Q: What surface of the target does this nanobody cover?

A: The target is a phosphatase-like domain of a Methylobacillus beta-lactamase hydrolase-like protein. The nanobody lies along a helix that exposes glutamates beside small and nonpolar residues. All structures and binding outcomes here come from computation, with no experimental measurement behind them.

Q: Here are the sequences, each numbered sequentially, without an antibody scheme.

Target: MTLTTNTFSDKFSSCPQLTVEQVADAAAAGFKTIINNRPDGEGGAEQPRSEDIRQAAEAHGLRYVHIPVVPGQMTPAQVEELAALLPSLPTPILGFCKLGTRAVNIYQQALARSPQS

Starting nanobody: QVQLQESGGGLVQPGGSLRLSCAASGSLSSPEYVGWYRQAPGKQREPVAISLDPSSGIYAEPVKGRFTISRDNAQNKVYLQMNSLKPEDTAVYYCWLFNREAGKFSWGQGTQVTVSS

Predicted complex (target, then binder):
């Protein structure tokens, strides 16, 4: 079975935790960037490591960004970090965490603050 | 407080090369993102390159294959190697750093790069 995503816009979709295998599905679906908003170790030993997702993403020609957000503890600094990156990241973007919610929330806030300086 | 000072700008002919350097004043105590923006006359400041870690960079499409960002965290320096320069690369180039611990950007004063015959 392939990848199921929640489309926020033509530039951004979210999903739950990606597997290493699903990175190929993201590439096939046309995504150009993967953003991982999940801290390593949050789901224990069964959670894919950020490094493994990164290697798969790069193998398929996708950009990869890891901005880990602890549930319920998103900070303004993390929002500004994504806002600084968004002008450079190729779209469409696939953001994930455990359930996808953090990915959508940080993206929405970063869009509102994206710098034009 | 981290202060940034750029150097290495100047006048260069089309096809030439320049290496920009950015010295950070102070110890980098945690992973930081570093990058370069540029602003051409009459245009908005735009991203050029971002280093997420010492081994990876994200480049704007117009500079891919020609520019290389690198950094030396031990010496608190960031570099931008610019090859095959074109008149369209003429701009003020700004070094920036995002301190993930403090949640703050630091920007340099900018260095002029002029590509002209």
């Amino acid at each position: 079975m392939t990848l199921t995503t929640n489309t926020f816009s033509d530039k951004f979709s979210s999903c739950p935790q990606l597997t290493v295998e699903q990175v190929a599905d993201a590439a096939a679906a046309g995504f150009k960037t993967i953003i991982n908003n999940r801290p390593d170790g949050e789901g224990g030993a069964e959670q894919p490591r950020s490094e493994d997702i990164r290697q798969a993403a790069e193998a398929h020609g996708l950009r990869y960004v890891h901005i880990p957000v602890v549930p319920g503890q998103m900070t303004p600094a993390q929002v500004e970090e994504l806002a600084a990156l968004l002008p450079s990241l190729p779209t469409p973007i696939l953001g994930f965490c455990k359930l996808g919610t953090r990915a959508v929330n940080i993206y929405q806030q970063a869009l509102a603050r994206s710098p034009q300086s | 407080q981290v202060q940034l000072q750029e150097s290495g700008g100047g006048l260069v002919q089309p096809g030439g090369s320049l290496r920009l350097s950015c010295a950070a004043s102070g110890s980098l105590s945690s992973p930081e993102y570093v990058g370069w923006y540029r602003q051409a006359p009459g245009k908005q400041r735009e991203p050029v390159a971002i280093s997420l870690d010492p081994s990876s960079g994200i480049y704007a499409e117009p500079v891919k294959g020609r520019f290389t960002i690198s950094r030396d965290n031990a010496q608190n320096k960031v570099y931008l190697q610019m090859n095959s320069l074109k008149p369209e690369d003429t701009a003020v180039y700004y070094c920036w750093l995002f301190n993930r611990e403090a949640g703050k950007f630091s920007w340099g004063q900018g260095t002029q790069v002029t590509v002209s015959s």

Where do they meet?

A: Binder Y33, F98, R100 and F105 gather around target E80, E81 and A84, while binder P47 and I50 meet target P87 and S88. Each candidate makes swaps in the baseline, the best nanobody so far, and is compared with it.

Q: What about S55T+S56Q+F98W? Neither CDR2 serine has a steady contact, and F98 in CDR3 packs against target E80 and E81.

A: Predicted binding is improved, making this the baseline. Q56 packs against target Y64 and hydrogen-bonds to its backbone. W98 adds target A77 and a hydrogen bond to E81, while T55 only grazes the target. Longer reach and new hydrogen bonds plausibly help, though the swaps share the credit.

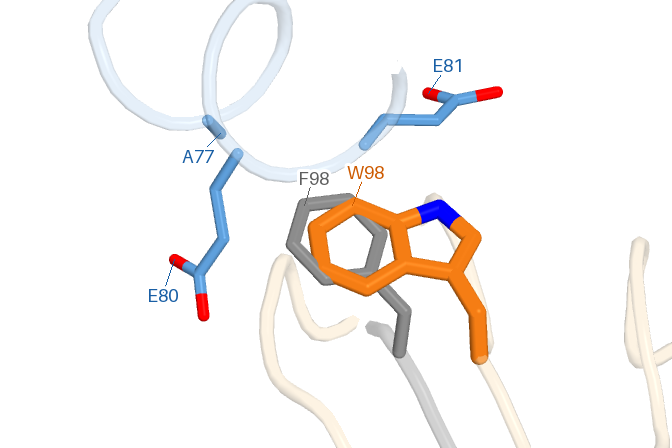
F98W near target A77, E80 and E81, with the old side chain gray, the new one orange and target residues blue. These views use one predicted model apiece and draw its polar contacts as dashes; the description keeps to bonds found in a majority of the models.

Q: And I58V? This CDR2 isoleucine rests on target R63, S88, L89 and P90.

A: The candidate is expected to be a stronger binder and is kept. Valine gives up target L89, but binder I50 gains target L85. The smaller side chain may let its neighbors settle differently.

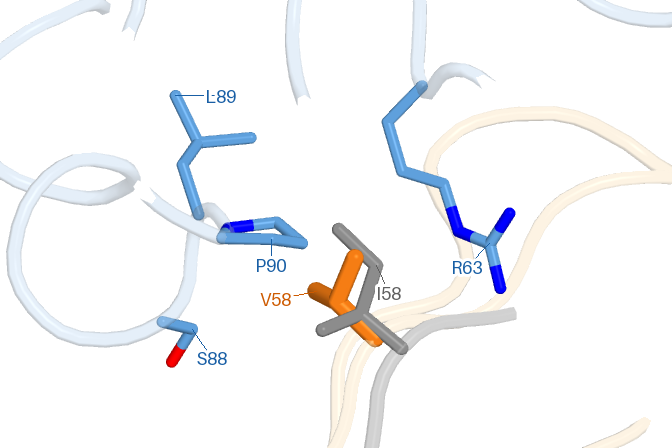
I58V with target R63, S88, L89 and P90.

Q: In P54A+E101A+F105R, only F105 in CDR3 starts with a steady contact, to target A84. What follows?

A: It is predicted to bind better, so all three carry forward. R105 still meets target A84, the alanines make no steady contact, and W98 gains target E80 and A84, though CDR2 loses some packing. Removing a negative charge and adding a positive one may suit this acidic helix.

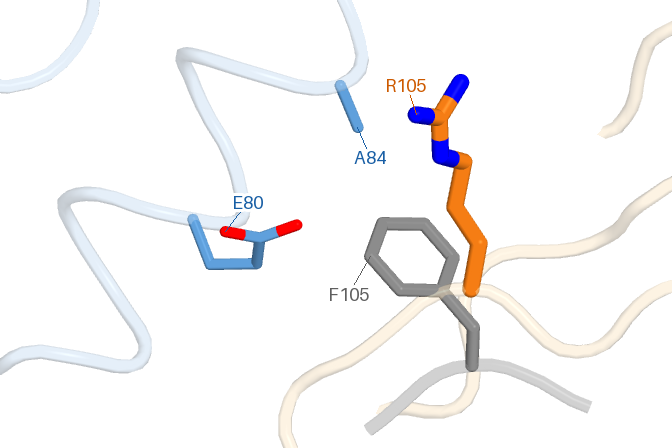
F105R with target E80 and A84.

Q: Y33 in CDR1 hydrogen-bonds to target E81 and packs against E81 and L85. What does Y33W do?

A: Predicted binding is sharply reduced, and no reliable pose emerges. The larger ring probably fits poorly and cannot reproduce the hydroxyl's bond.

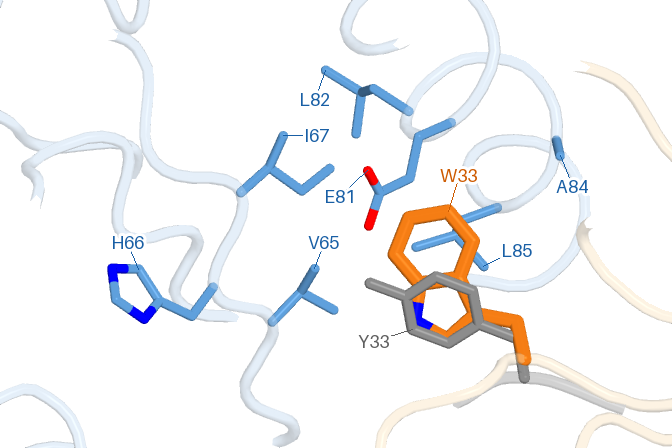
Y33W overlaid on the baseline pose, near target E81 and L85.

Q: How about Q56K+W96M+W98Y? Q56 touches target R63 and Y64's backbone, W96 in CDR3 grazes A84 and L85, and W98 covers E80, E81 and A84.

A: This is expected to be a much weaker binder, with no dependable placement. Lysine near target R63 may be repelled, and replacing both tryptophans removes packing surface, but the causes cannot be separated.

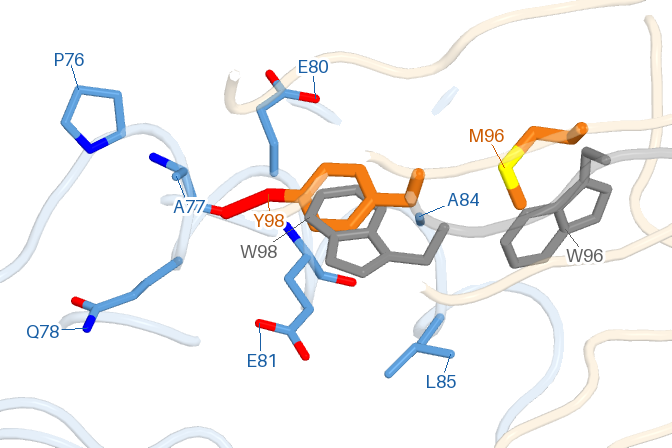
W98Y and W96M near target E80, E81, A84 and L85.

Q: Next is E32Q+G57T. E32 in CDR1 has no steady contact, and the backbone of G57 in CDR2 hydrogen-bonds to target R63.

A: Predicted binding is essentially unchanged, so the baseline stays. T57 keeps the backbone bond, which needs no particular side chain, and Q32 stays out of contact. Gains and losses elsewhere may cancel.

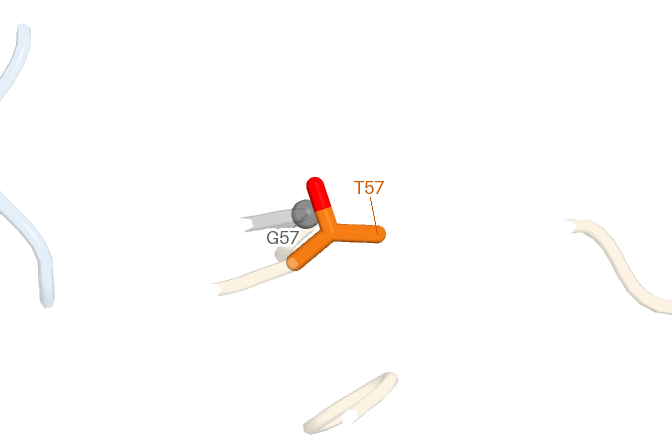
G57T, with no target residue near enough to draw.

Q: What of I50F+G57F+G103S? I50 in CDR2 rests on target S88, G57 bonds to R63, and G103 in CDR3 brushes A77 and E80.

A: It is predicted to bind far worse. Both phenylalanines keep the old contacts and S103 brushes target A77, while Q56 loses its packing on target R63. The added bulk might strain CDR2, but the contacts hardly explain such a drop.

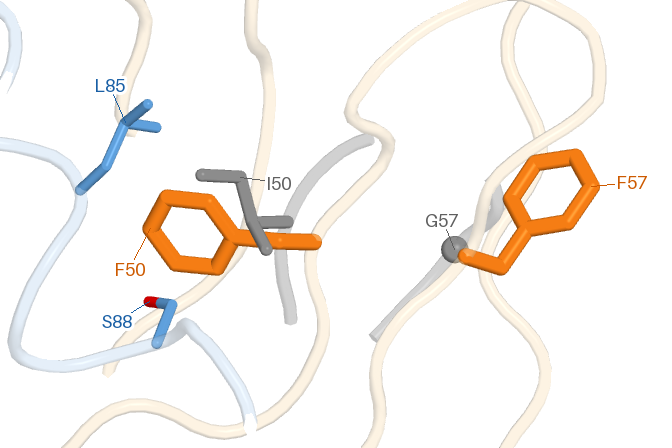
I50F and G57F with target L85 and S88.

Q: And L52I+W98R? L52 in CDR2 lies against target R63, V65 and L89, and W98 against the helix.

A: Predicted binding is greatly reduced, and the pose becomes uncertain. Although arginine complements glutamate, it may not replace a broad ring, and isoleucine's earlier branch could upset the fit at 52.

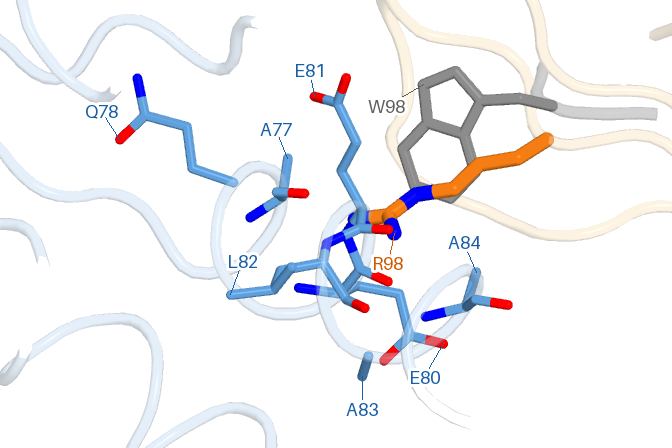
W98R overlaid on the baseline pose, near target E80, E81 and A84.

Q: What about G57T+K104R? G57 has its backbone bond to target R63, and K104 in CDR3 grazes target E80.

A: This candidate is expected to be a stronger binder and becomes the baseline. T57 preserves the bond and R104 has no steady contact, leaving the gain unexplained. G57T brought no gain alongside E32Q, so it cannot simply take the credit.

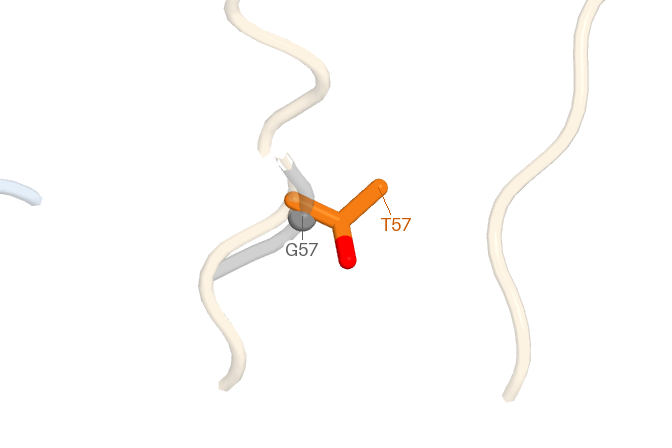
The G57T swap, with no target residue within drawing range.

Q: R105 packs against target A84. How does R105Y fare?

A: It is predicted to bind much worse. Tyrosine keeps target A84 and hydrogen-bonds to E80, but I50 loses target S88, and L52 loses R63 and L89. The ring may shift the nanobody at CDR2's expense, and the lost charge may also matter.

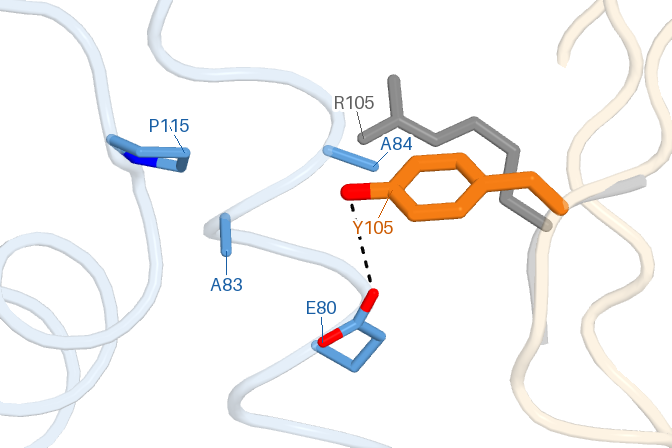
R105Y with target E80, A83 and A84.

Q: What does Y33W do on this baseline, where Y33 still bonds to target E81 and touches L85?

A: Again it is expected to be a far weaker binder, without a trustworthy pose. The misfit seems to persist despite the swaps at 57 and 104.

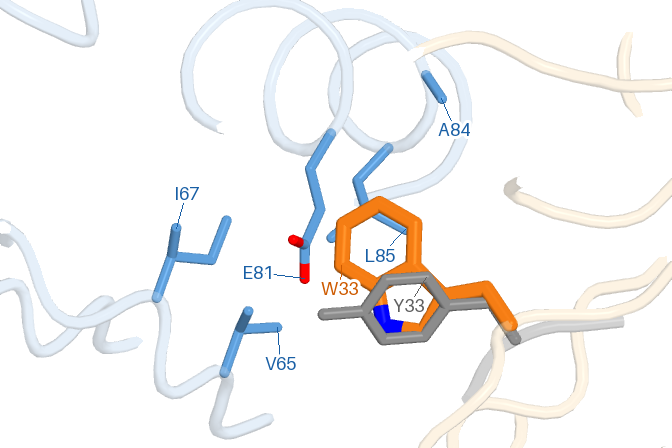
Y33W overlaid on the baseline pose, near target V65, E81 and L85.

Q: S29A+A54P+N99D changes one residue in each CDR, none in steady contact. Does it matter?

A: Predicted binding is about unchanged, and the swaps are not kept. The replacements make no steady contact either, which probably explains the tolerance.

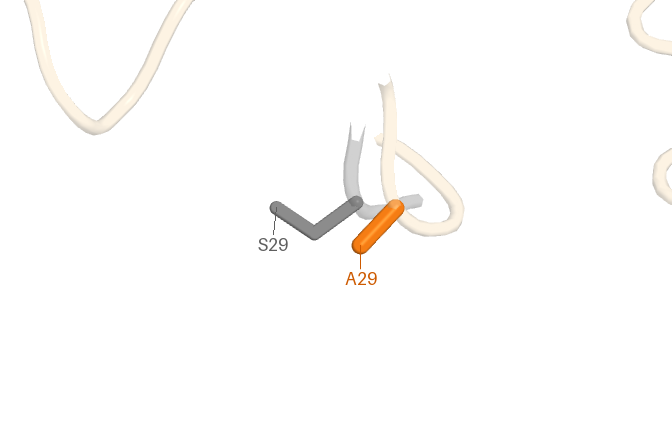
S29A, with no target residue close enough to show.

Q: And Y33P+I50L+R100S? Y33 holds target E81 and L85, I50 meets S88, and R100 in CDR3 forms a salt bridge with E81.

A: Predicted binding is heavily reduced, with no convincing placement. Proline and serine remove the hydroxyl and the charge that engage target E81, a likely cause, though I50L could contribute.

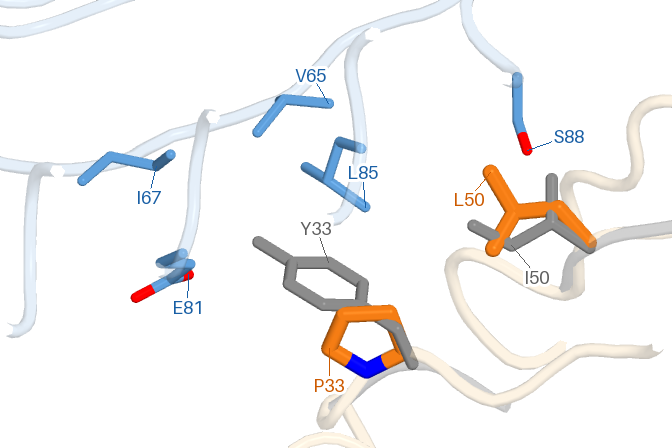
Y33P and I50L overlaid on the baseline pose, near target E81, L85 and S88.

Q: Y33F removes only the hydroxyl that bonds to target E81. What happens?

A: The candidate is predicted to bind worse. F33 still packs against target E81 and L85, and W96 gains target A84, so the missing hydrogen bond is the likely cost.

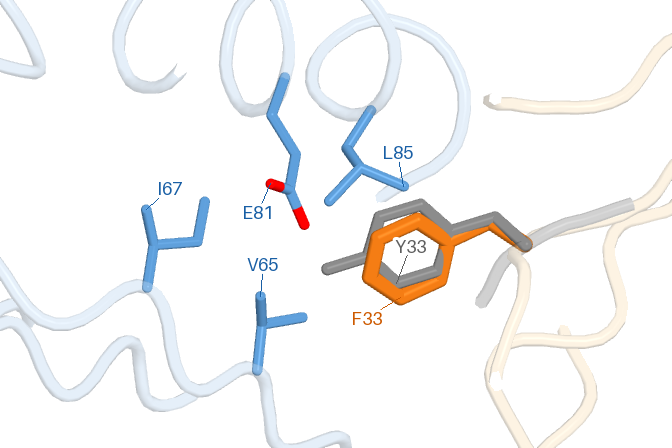
Y33F with target V65, I67, E81 and L85.

Q: How about I50K+W98F+R105P? I50 touches target S88, W98 covers E80, E81 and A84, and R105 meets A84.

A: Predicted binding is roughly unchanged, so the baseline stands. K50 hydrogen-bonds to target S88 and A84's backbone, F98 keeps tryptophan's packing partners, and P105 has no steady contact. The new bonds may offset that loss and reduced packing by L52.

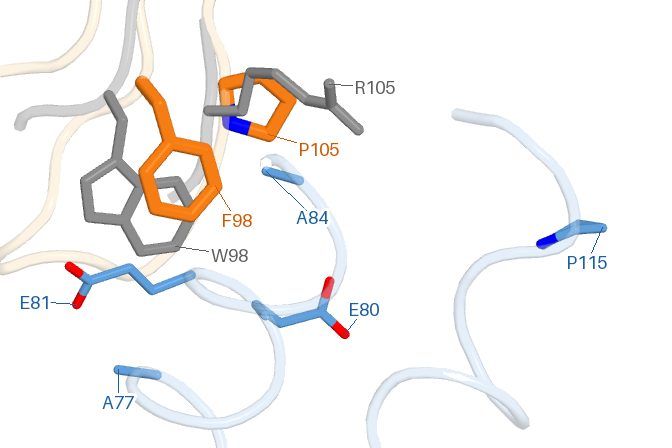
W98F and R105P with target E80, E81 and A84.

Q: What about T55I+Q56N+G103N? T55 grazes target R54 and E58, Q56 packs against R63 and Y64 and bonds to Y64's backbone, and G103 brushes A77.

A: It is expected to be a much weaker binder. I55 packs against target E58, N103 meets A77, and R105 trades A84 for a salt bridge to E80. N56, however, barely reaches the target and loses the backbone bond, suggesting that glutamine's length matters.

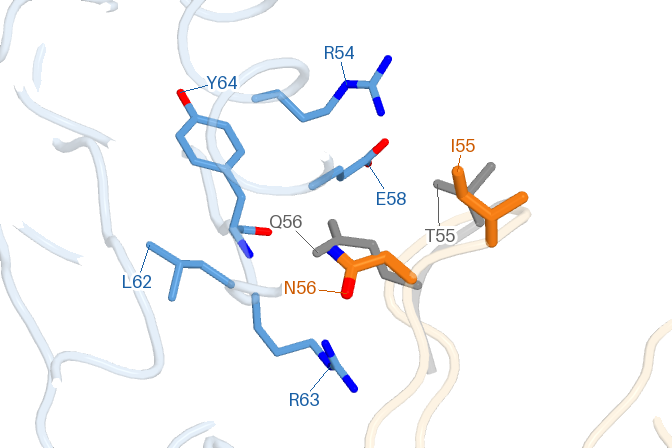
Q56N and T55I with target E58, R63 and Y64.

Q: And Y33F+I50V+L52M? Y33 engages target E81 and L85, I50 meets S88, and L52 spans R63, V65 and L89.

A: Predicted binding is steeply reduced. F33 packs without its hydrogen bond, V50 only skims target S88, and M52 retains just L89. The drop exceeds that of Y33F alone, so thinner CDR2 packing probably adds to it.

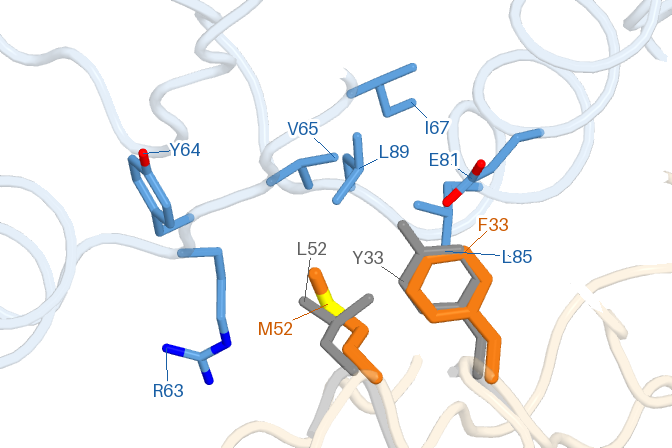
Y33F and L52M with target R63, V65, E81 and L89.

Q: Which design comes out best overall?

A: The baseline carrying P54A+S55T+S56Q+G57T+I58V+F98W+E101A+K104R+F105R. It is predicted to bind far better than the start, with a confidently modelled interface.

Final nanobody: QVQLQESGGGLVQPGGSLRLSCAASGSLSSPEYVGWYRQAPGKQREPVAISLDATQTVYAEPVKGRFTISRDNAQNKVYLQMNSLKPEDTAVYYCWLWNRAAGRRSWGQGTQVTVSS

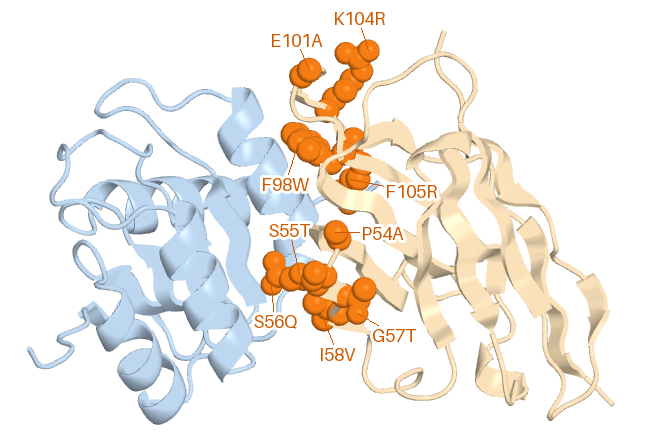
The final complex, with the target pale blue, the binder pale orange and side chains that differ from the start as orange spheres.

Q: So what does this target want from a binder?

A: The predictions favor surrounding target E81 with a tyrosine hydroxyl at binder 33, an arginine at 100 and a broad ring at 98. Tryptophan serves at 98, and phenylalanine is tolerated in one combination. Arginine at 105 suits the helix near target A84 better than tyrosine.

They also favor CDR2 spanning the helix and nearby strand: I50 on target S88, L52 against V65 and L89, Q56 reaching Y64's backbone, the backbone at 57 bonding to R63, and a compact V58 by P90. Framework P47 rests on target P87.

They disfavor enlarging Y33 or removing its hydroxyl and, less certainly because those swaps come in groups, shortening Q56, replacing L52 or putting arginine at 98. A new hydrogen bond or salt bridge does not guarantee better predicted binding when established contacts are lost.